The binder covers a stretch of strands and loops on a 2'-5' RNA ligase family protein from a Bacillota bacterium, a surface where aromatic side chains lie among polar and charged ones. Structures and changes in binding are all computed predictions, with none measured at the bench.

The target sequence is: MRGVESVPYAIELYLDAEASAKIEKIHSTLRNNGIHIDEGTSPHVSLCIYQDLPLDEFEGALRRFAGELRPIDVTFPRVDAFRTAQPVIFLAPEAGTQLLDVHERFHNRFRTYRERVWQYYRPGVWIPHCTLCMDLSQEMFKKATELLKDLVLPIQARFESIGILEFHPTKQLSVFDLGEI

The first working design, a 65-residue minibinder with three helices, is: MTVDELQDEDYDKEMADLRRIFASLGKDLDEMGFKDGSELYDFLEAQPLSPEDRQTVRYQRINFR

Predicted structure:
């Protein structure tokens, strides 16, 4: 029971600069057409969202975890959508088993925090995604879908860092480069 | 879980939760006329919600970021 003084945190994998620039141009197109995008963060795939965290302790462990990973090649071959109450449109990643393996390794390493994990980020449930736009009305969903029809796919990318994002207001916290062997 | 499995269950559940929360505020969601989800969630986060309902709104808003 920590909700009164706590805020949510996302643990996000960030992309190489070239792929990020391509996705940021897509974000700009959507924004310029009045479509709500995820402001305050770089293009990413979230491994986890936590209801709360003891941030100081968590940051040190995340730095070590990042050093144990390698950059991960990923392709975004298509656009897909979560058609929930407020739809989300996203780039669907393909990386063989590497991304699912990293997600599993992450949750095993941080299993002491498992009760704080938002339900859709838990092992076995997680659908990896790179959000393009969110909080859409049905009208805006149709508009965004039409704008994205001509998107040049696939986008080749590489996850090169992992970081912590705090919500409301959105604040970029620590970012750690993934390690090399 | 697949995207299709998520959509079939979560839309109905999320809408039911939203309707219940608006009803607890004495309001009908369908009459509010929000432009988009951002406006809807900004409104709800400003309301005196129960701890459980505040958590529900936060879940819906930040999922899939």
């Amino acid at each position: 029971m920590r909700g009164v003084e706590s805020v949510p945190y996302a643990i996000e994998l960030y992309l190489d600069a070239e792929a990020s620039a391509k996705i940021e141009k897509i974000h700009s197109t959507l924004r310029n057409n009045g479509i709500h995008i995820d402001e305050g963060t770089s293009p990413h795939v979230s491994l986890c969202i936590y209801q709360d965290l003891p941030l100081d302790e968590f940051e040190g462990a995340l730095r070590r975890f990042a050093g144990e990973l390698r950059p991960i090649d990923v392709t975004f071959p298509r656009v897909d959508a979560f058609r929930t109450a407020q739809p989300v449109i996203f780039l669907a990643p393909e990386a063989g088993t590497q991304l699912l393996d990293v997600h599993e390794r992450f949750h095993n390493r941080f299993r002491t925090y498992r009760e704080r994990v938002w339900q859709y980020y838990r092992p076995g449930v997680w659908i990896p995604h790179c959000t393009l736009c969110m909080d859409l009305s049905q009208e805006m969903f149709k508009k965004a879908t039409e704008l994205l029809k001509d998107l040049v796919l696939p986008i080749q990318a590489r996850f090169e860092s992992i970081g912590i994002l705090e919500f409301h207001p959105t604040k970029q916290l620590s970012v750690f480069d993934l390690g090399e062997i | 879980m697949t995207v299709d499995e998520l959509q079939d269950e979560d839309y109905d559940k999320e809408m039911a939760d939203l309707r219940r929360i608006f009803a607890s505020l004495g309001k009908d969601l369908d009459e509010m006329g929000f432009k988009d989800g951002s406006e809807l969630y900004d409104f709800l986060e400003a309301q005196p919600l129960s701890p459980e309902d505040r958590q529900t709104v936060r879940y819906q808003r930040i999922n899939f970021r």

What does S38R+R58Q+N63Q do to the starting design? It is predicted to boost binding and becomes the working design. In helix 2, the binder's Arg38 keeps serine's contact with target His36 and adds a salt bridge to Asp135. In helix 3, Gln58 settles against target Pro8 and His168, while the longer Gln63 adds contact with Trp118 and a backbone hydrogen bond to Tyr121. Any of these could contribute.

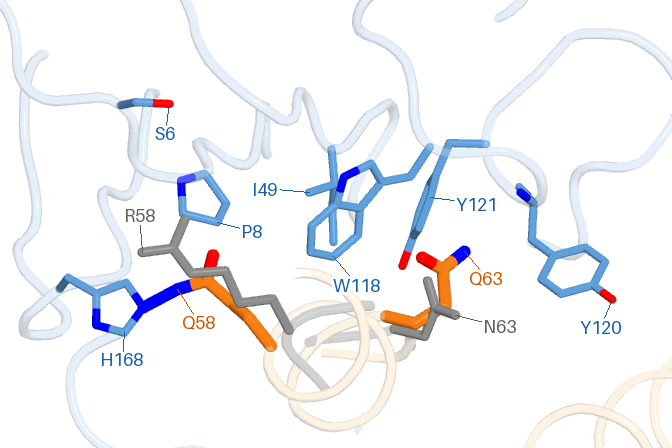
N63Q and R58Q near target Pro8, Trp118, Tyr121 and His168, with old side chains gray, new ones orange and target residues blue. Each close-up shows one of several predicted models, with close polar atoms joined by dashes; the discussion ignores those that don't recur across predictions.

How does I62L+Q63F+R65Q fare? This trial gives a far poorer predicted binder, with no reliable placement on the target. The binder's Ile62 lies against target Trp118 and Phe167, Gln63 hydrogen-bonds to Tyr121, and Arg65 pairs with target Asp38. Neutral glutamine cannot form that salt bridge, a plausible cost, though the mutations cannot be judged separately.

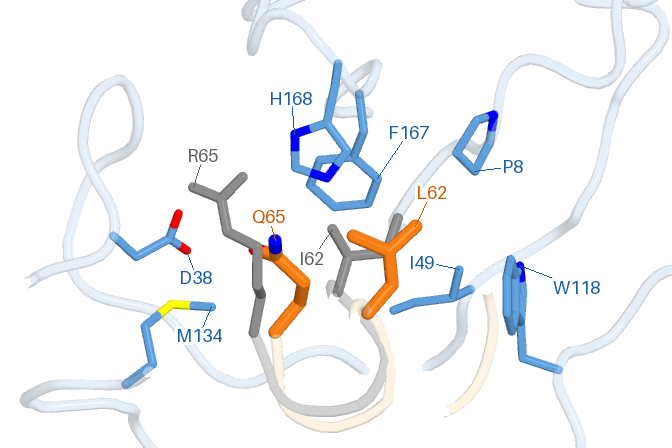
R65Q and I62L beside target Asp38, Trp118, Met134 and Phe167.

What happens with M1T+R38L? The pair is predicted to impair binding severely, and the model cannot place the variant with confidence. Threonine may be too short to replace the binder's Met1 against target Tyr120 and Val125, and leucine at binder position 38 offers no polar partner for His36 or Asp135.

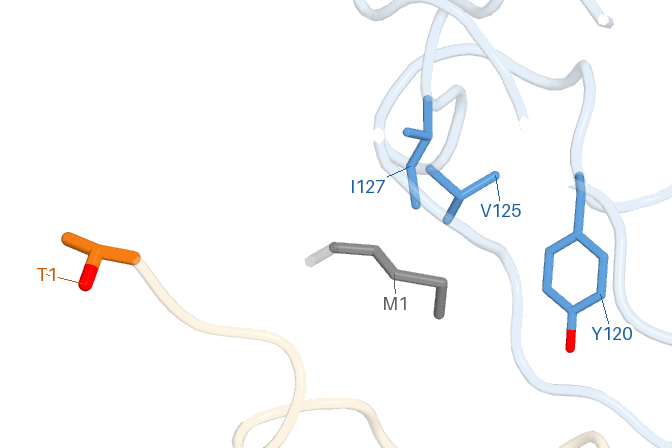
M1T, laid onto the earlier pose, near target Tyr120, Val125 and Ile127.

And R38H+L40M? This is predicted to improve binding greatly, and the working design adopts both mutations. The binder's His38 gives up the salt bridge to target Asp135 but hydrogen-bonds to His36. Nearby in helix 2, flexible Met40 rests against target Gln86, which leucine only grazes. The salt bridge thus appears dispensable.

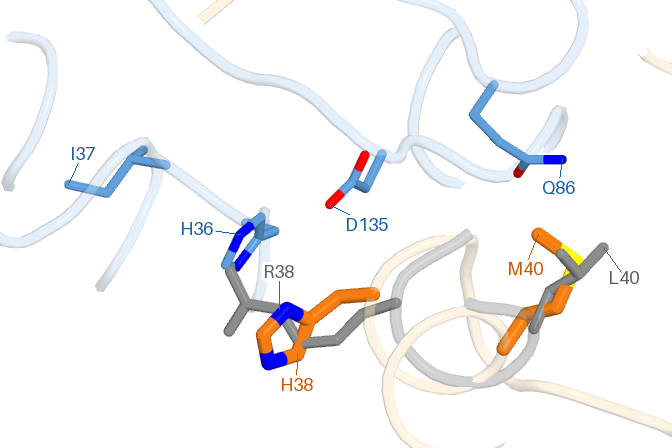
R38H and L40M with target His36, Gln86 and Asp135.

Where does E9Q+Q58F lead? It is predicted to diminish binding sharply. In helix 1, binder position 9 goes from brushing target Tyr120 to having no steady contact, while Phe58 meets Pro8 and His168 just as glutamine does. A few contacts shift elsewhere, but they do not explain so large a drop.

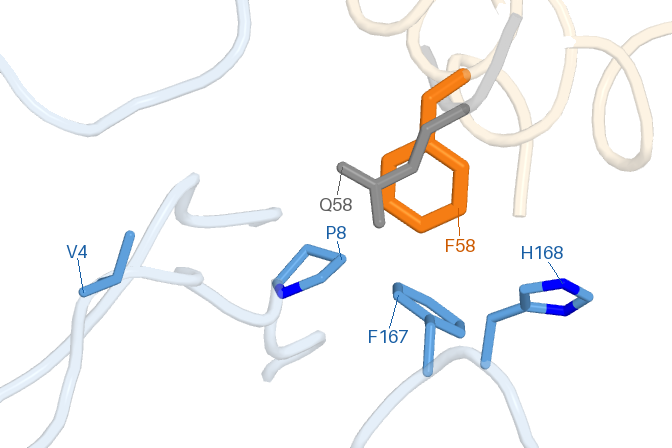
Q58F beside target Pro8, Phe167 and His168.

What about E9M+Y59F? The result is a poorer predicted binder. The binder's Met9 skims target Tyr120, as glutamate does, and Phe59 in helix 3 extends its contact from Trp118 to Gln119 and Tyr120. However, the binder's Met1 loses its hold on Tyr120, Gly124 and Val125, which may outweigh that gain.

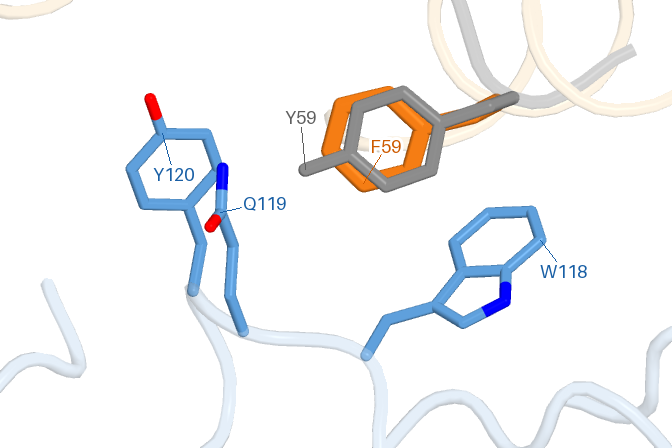
Y59F with target Trp118, Gln119 and Tyr120.

What comes of M1F+T2V+Q7T at the N-terminal end? Predicted binding falls steeply, and no dependable pose emerges. In the working design, Met1 nestles among target Tyr120, Val125 and Ile127, Thr2 grazes Ile127, and Gln7 hydrogen-bonds to the backbone of Arg83. A rigid ring may fit less well than methionine, or threonine may fall short of Arg83.

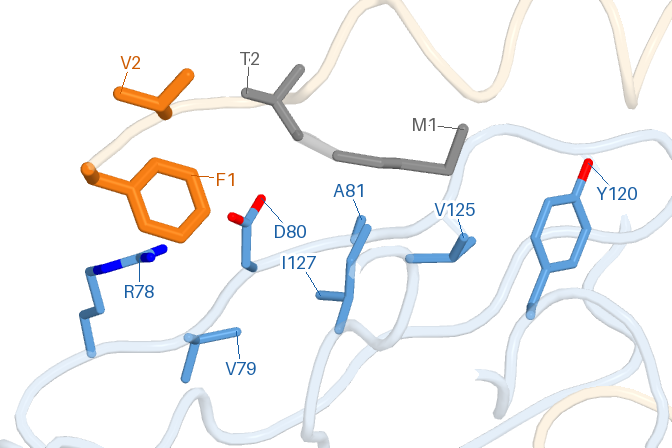
M1F and T2V, laid onto the earlier pose, near target Tyr120, Val125 and Ile127.

What is the effect of E45D+I62F? It yields a better predicted binder, and both mutations are carried forward. The binder's Asp45, in helix 2, hydrogen-bonds to target His168, which glutamate hardly meets. Phe62 keeps isoleucine's contacts with target Trp118 and Phe167 and reaches Met134 and His168 too, suggesting that a broad ring suits this largely aromatic patch. Binder His38 also gains a backbone hydrogen bond with Asp135.

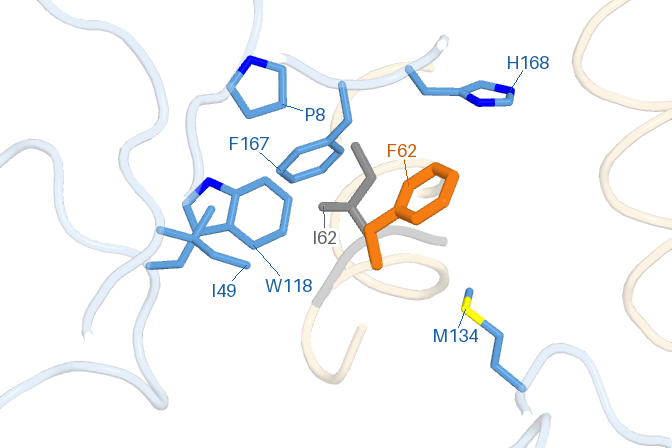
I62F among target Trp118, Met134, Phe167 and His168.

What follows from H38S+F62A? The two together are predicted to diminish binding greatly. The binder's Ser38 still hydrogen-bonds to target His36 but loses Asp135, and Ala62 retains Trp118 and Phe167 but loses Met134 and His168. Binder Asp45 lets go of His168 as well. The smaller side chains probably leave the interface underfilled.

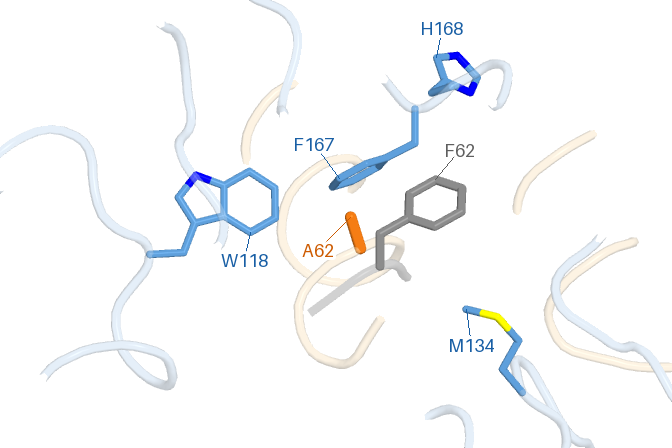
F62A with target Trp118, Met134, Phe167 and His168.

How does G37P+Q58R compare with the working design? It is predicted to impair binding. The binder's Pro37 touches target Gln86, Asp135, Leu136 and Ser137, but glycine's backbone hydrogen bond with Asp135 is gone, consistent with proline having no amide hydrogen to donate. Neighboring His38 loses its hydrogen bonds to target His36 and Asp135, and Arg58 merely skims Pro8, where glutamine sits snugly.

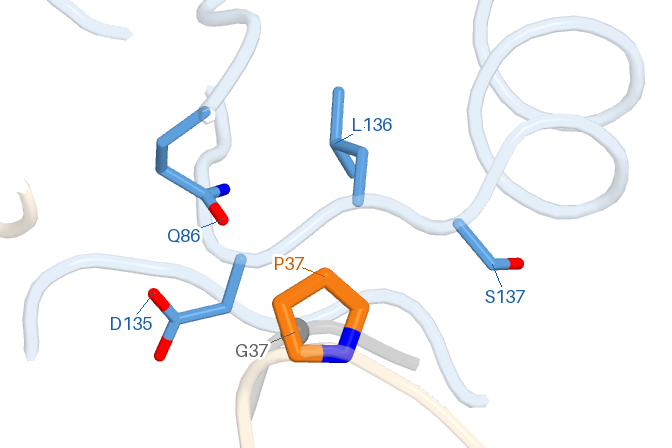
G37P beside target Gln86, Asp135, Leu136 and Ser137.

What does M40D+Y41F do in helix 2? It makes a much poorer predicted binder that the model cannot dock convincingly. The binder's Met40 and Tyr41 both lean on target Gln86, and Tyr41 also meets Asp135. Aspartate may bring an unwelcome negative charge near Asp135, while phenylalanine removes a hydroxyl from polar surroundings. Either could be responsible.

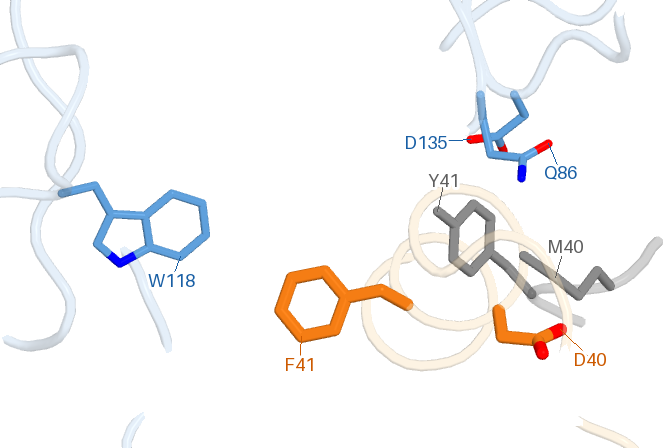
Y41F and M40D, laid onto the earlier pose, near target Gln86 and Asp135.

And D36N+Y59Q? This trial is predicted to impair binding heavily. The binder's loop residue 36 makes only glancing contact before and after, but Gln59 loses tyrosine's contact with target Trp118. The pose shifts, and binder Met1 and Asp10 part from Tyr120. A ring at position 59 may help hold the binder in register.

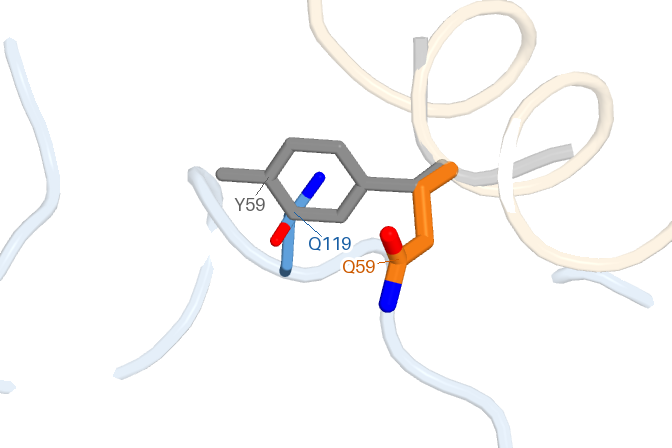
Y59Q near target Gln119, with the old binder laid onto the new pose.

What happens in helix 1 with D10E+L18I? The pair is predicted to boost binding and joins the working design. The binder's Glu10 hydrogen-bonds to target Tyr120 as aspartate does, and Ile18 gives up leucine's faint contact with Gln86. These local changes explain little. Elsewhere, binder Met1 gains Ile127 and Val3 gains Asp80 and Phe90, so the N-terminal end may seat more closely.

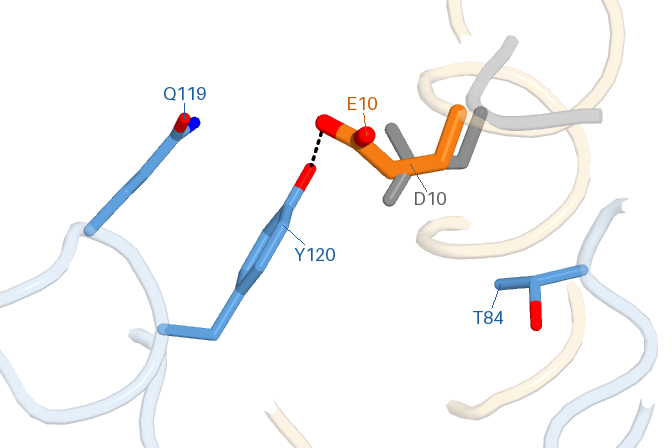
D10E with target Thr84, Gln119 and Tyr120.

How about L6F+E9L+Y11F, also in helix 1? Predicted binding is diminished. The binder's Phe6 keeps target Phe82 and Tyr120 but trades Ile127 for Thr84. Leu9 cannot make the hydrogen bond that Glu9 now forms with Tyr120, while Phe11 preserves tyrosine's contacts with Thr84 and Ala85. The lost hydrogen bond and the altered fit at position 6 are both plausible causes.

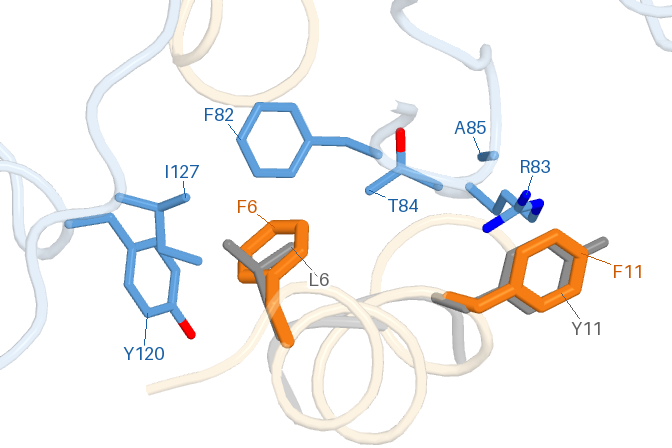
L6F and Y11F near target Phe82, Thr84, Ala85, Tyr120 and Ile127.

What results from L6F+G37F? A far poorer predicted binder. Here the binder's Phe6 loses both target Phe82 and Ile127, and Val3 loses Asp80 and Phe90. Phe37 lies against target Ala85, Gln86 and Asp135 but forfeits glycine's backbone hydrogen bond. Added bulk may disturb both sites, although neither mutation is tested alone.

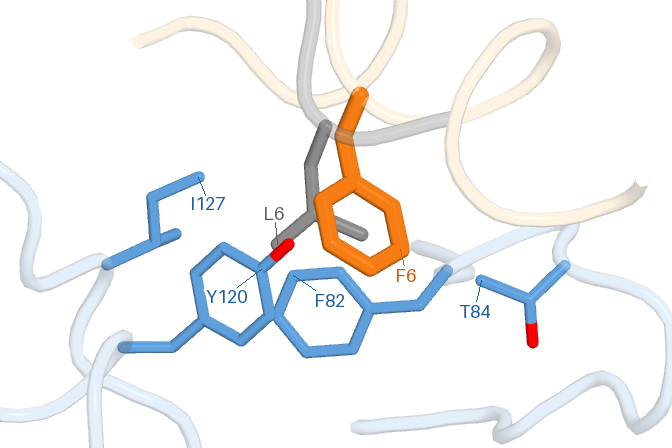
L6F with target Phe82, Thr84, Tyr120 and Ile127.

The best design overall carries D10E+L18I+S38H+L40M+E45D+R58Q+I62F+N63Q. It is a far better predicted binder than the start, and its interface is modelled with confidence.

Its sequence is: MTVDELQDEEYDKEMADIRRIFASLGKDLDEMGFKDGHEMYDFLDAQPLSPEDRQTVQYQRFQFR

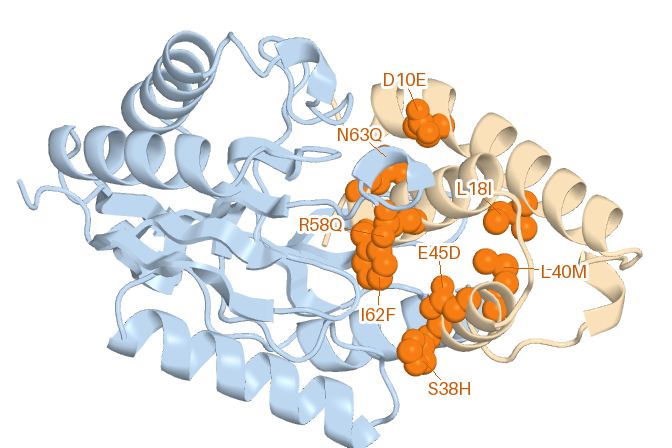
The final complex, with the target pale blue, the binder pale orange and side chains that differ from the start as orange spheres.

What does this target want from a binder? Since every trial combines mutations, the preferences at single positions are inferences. At the N-terminal end, the predictions favor nonpolar, nonaromatic side chains, the binder's Met1, Val3 and Leu6, against the patch formed by target Phe82, Tyr120 and Ile127, with glutamates at 9 and 10 to hydrogen-bond to Tyr120. In helix 2, they favor Gly37 and His38 for close backbone pairing with target Asp135 and a hydrogen bond to His36, Met40 and Tyr41 against Gln86, and Asp45 facing His168.

At the C-terminal end, the predictions favor the binder's Tyr59 and Phe62 around target Trp118, with glutamines at 58 and 63 and a positive Arg65 that pairs with target Glu12 and Asp38. Binder Phe64, never varied, sits among Phe82, Val88, Tyr120 and His129. The predictions argue against phenylalanine at binder positions 1, 6 and 58, proline or a large ring at 37, a negative charge at 40, and giving up the rings at 38, 59 or 62.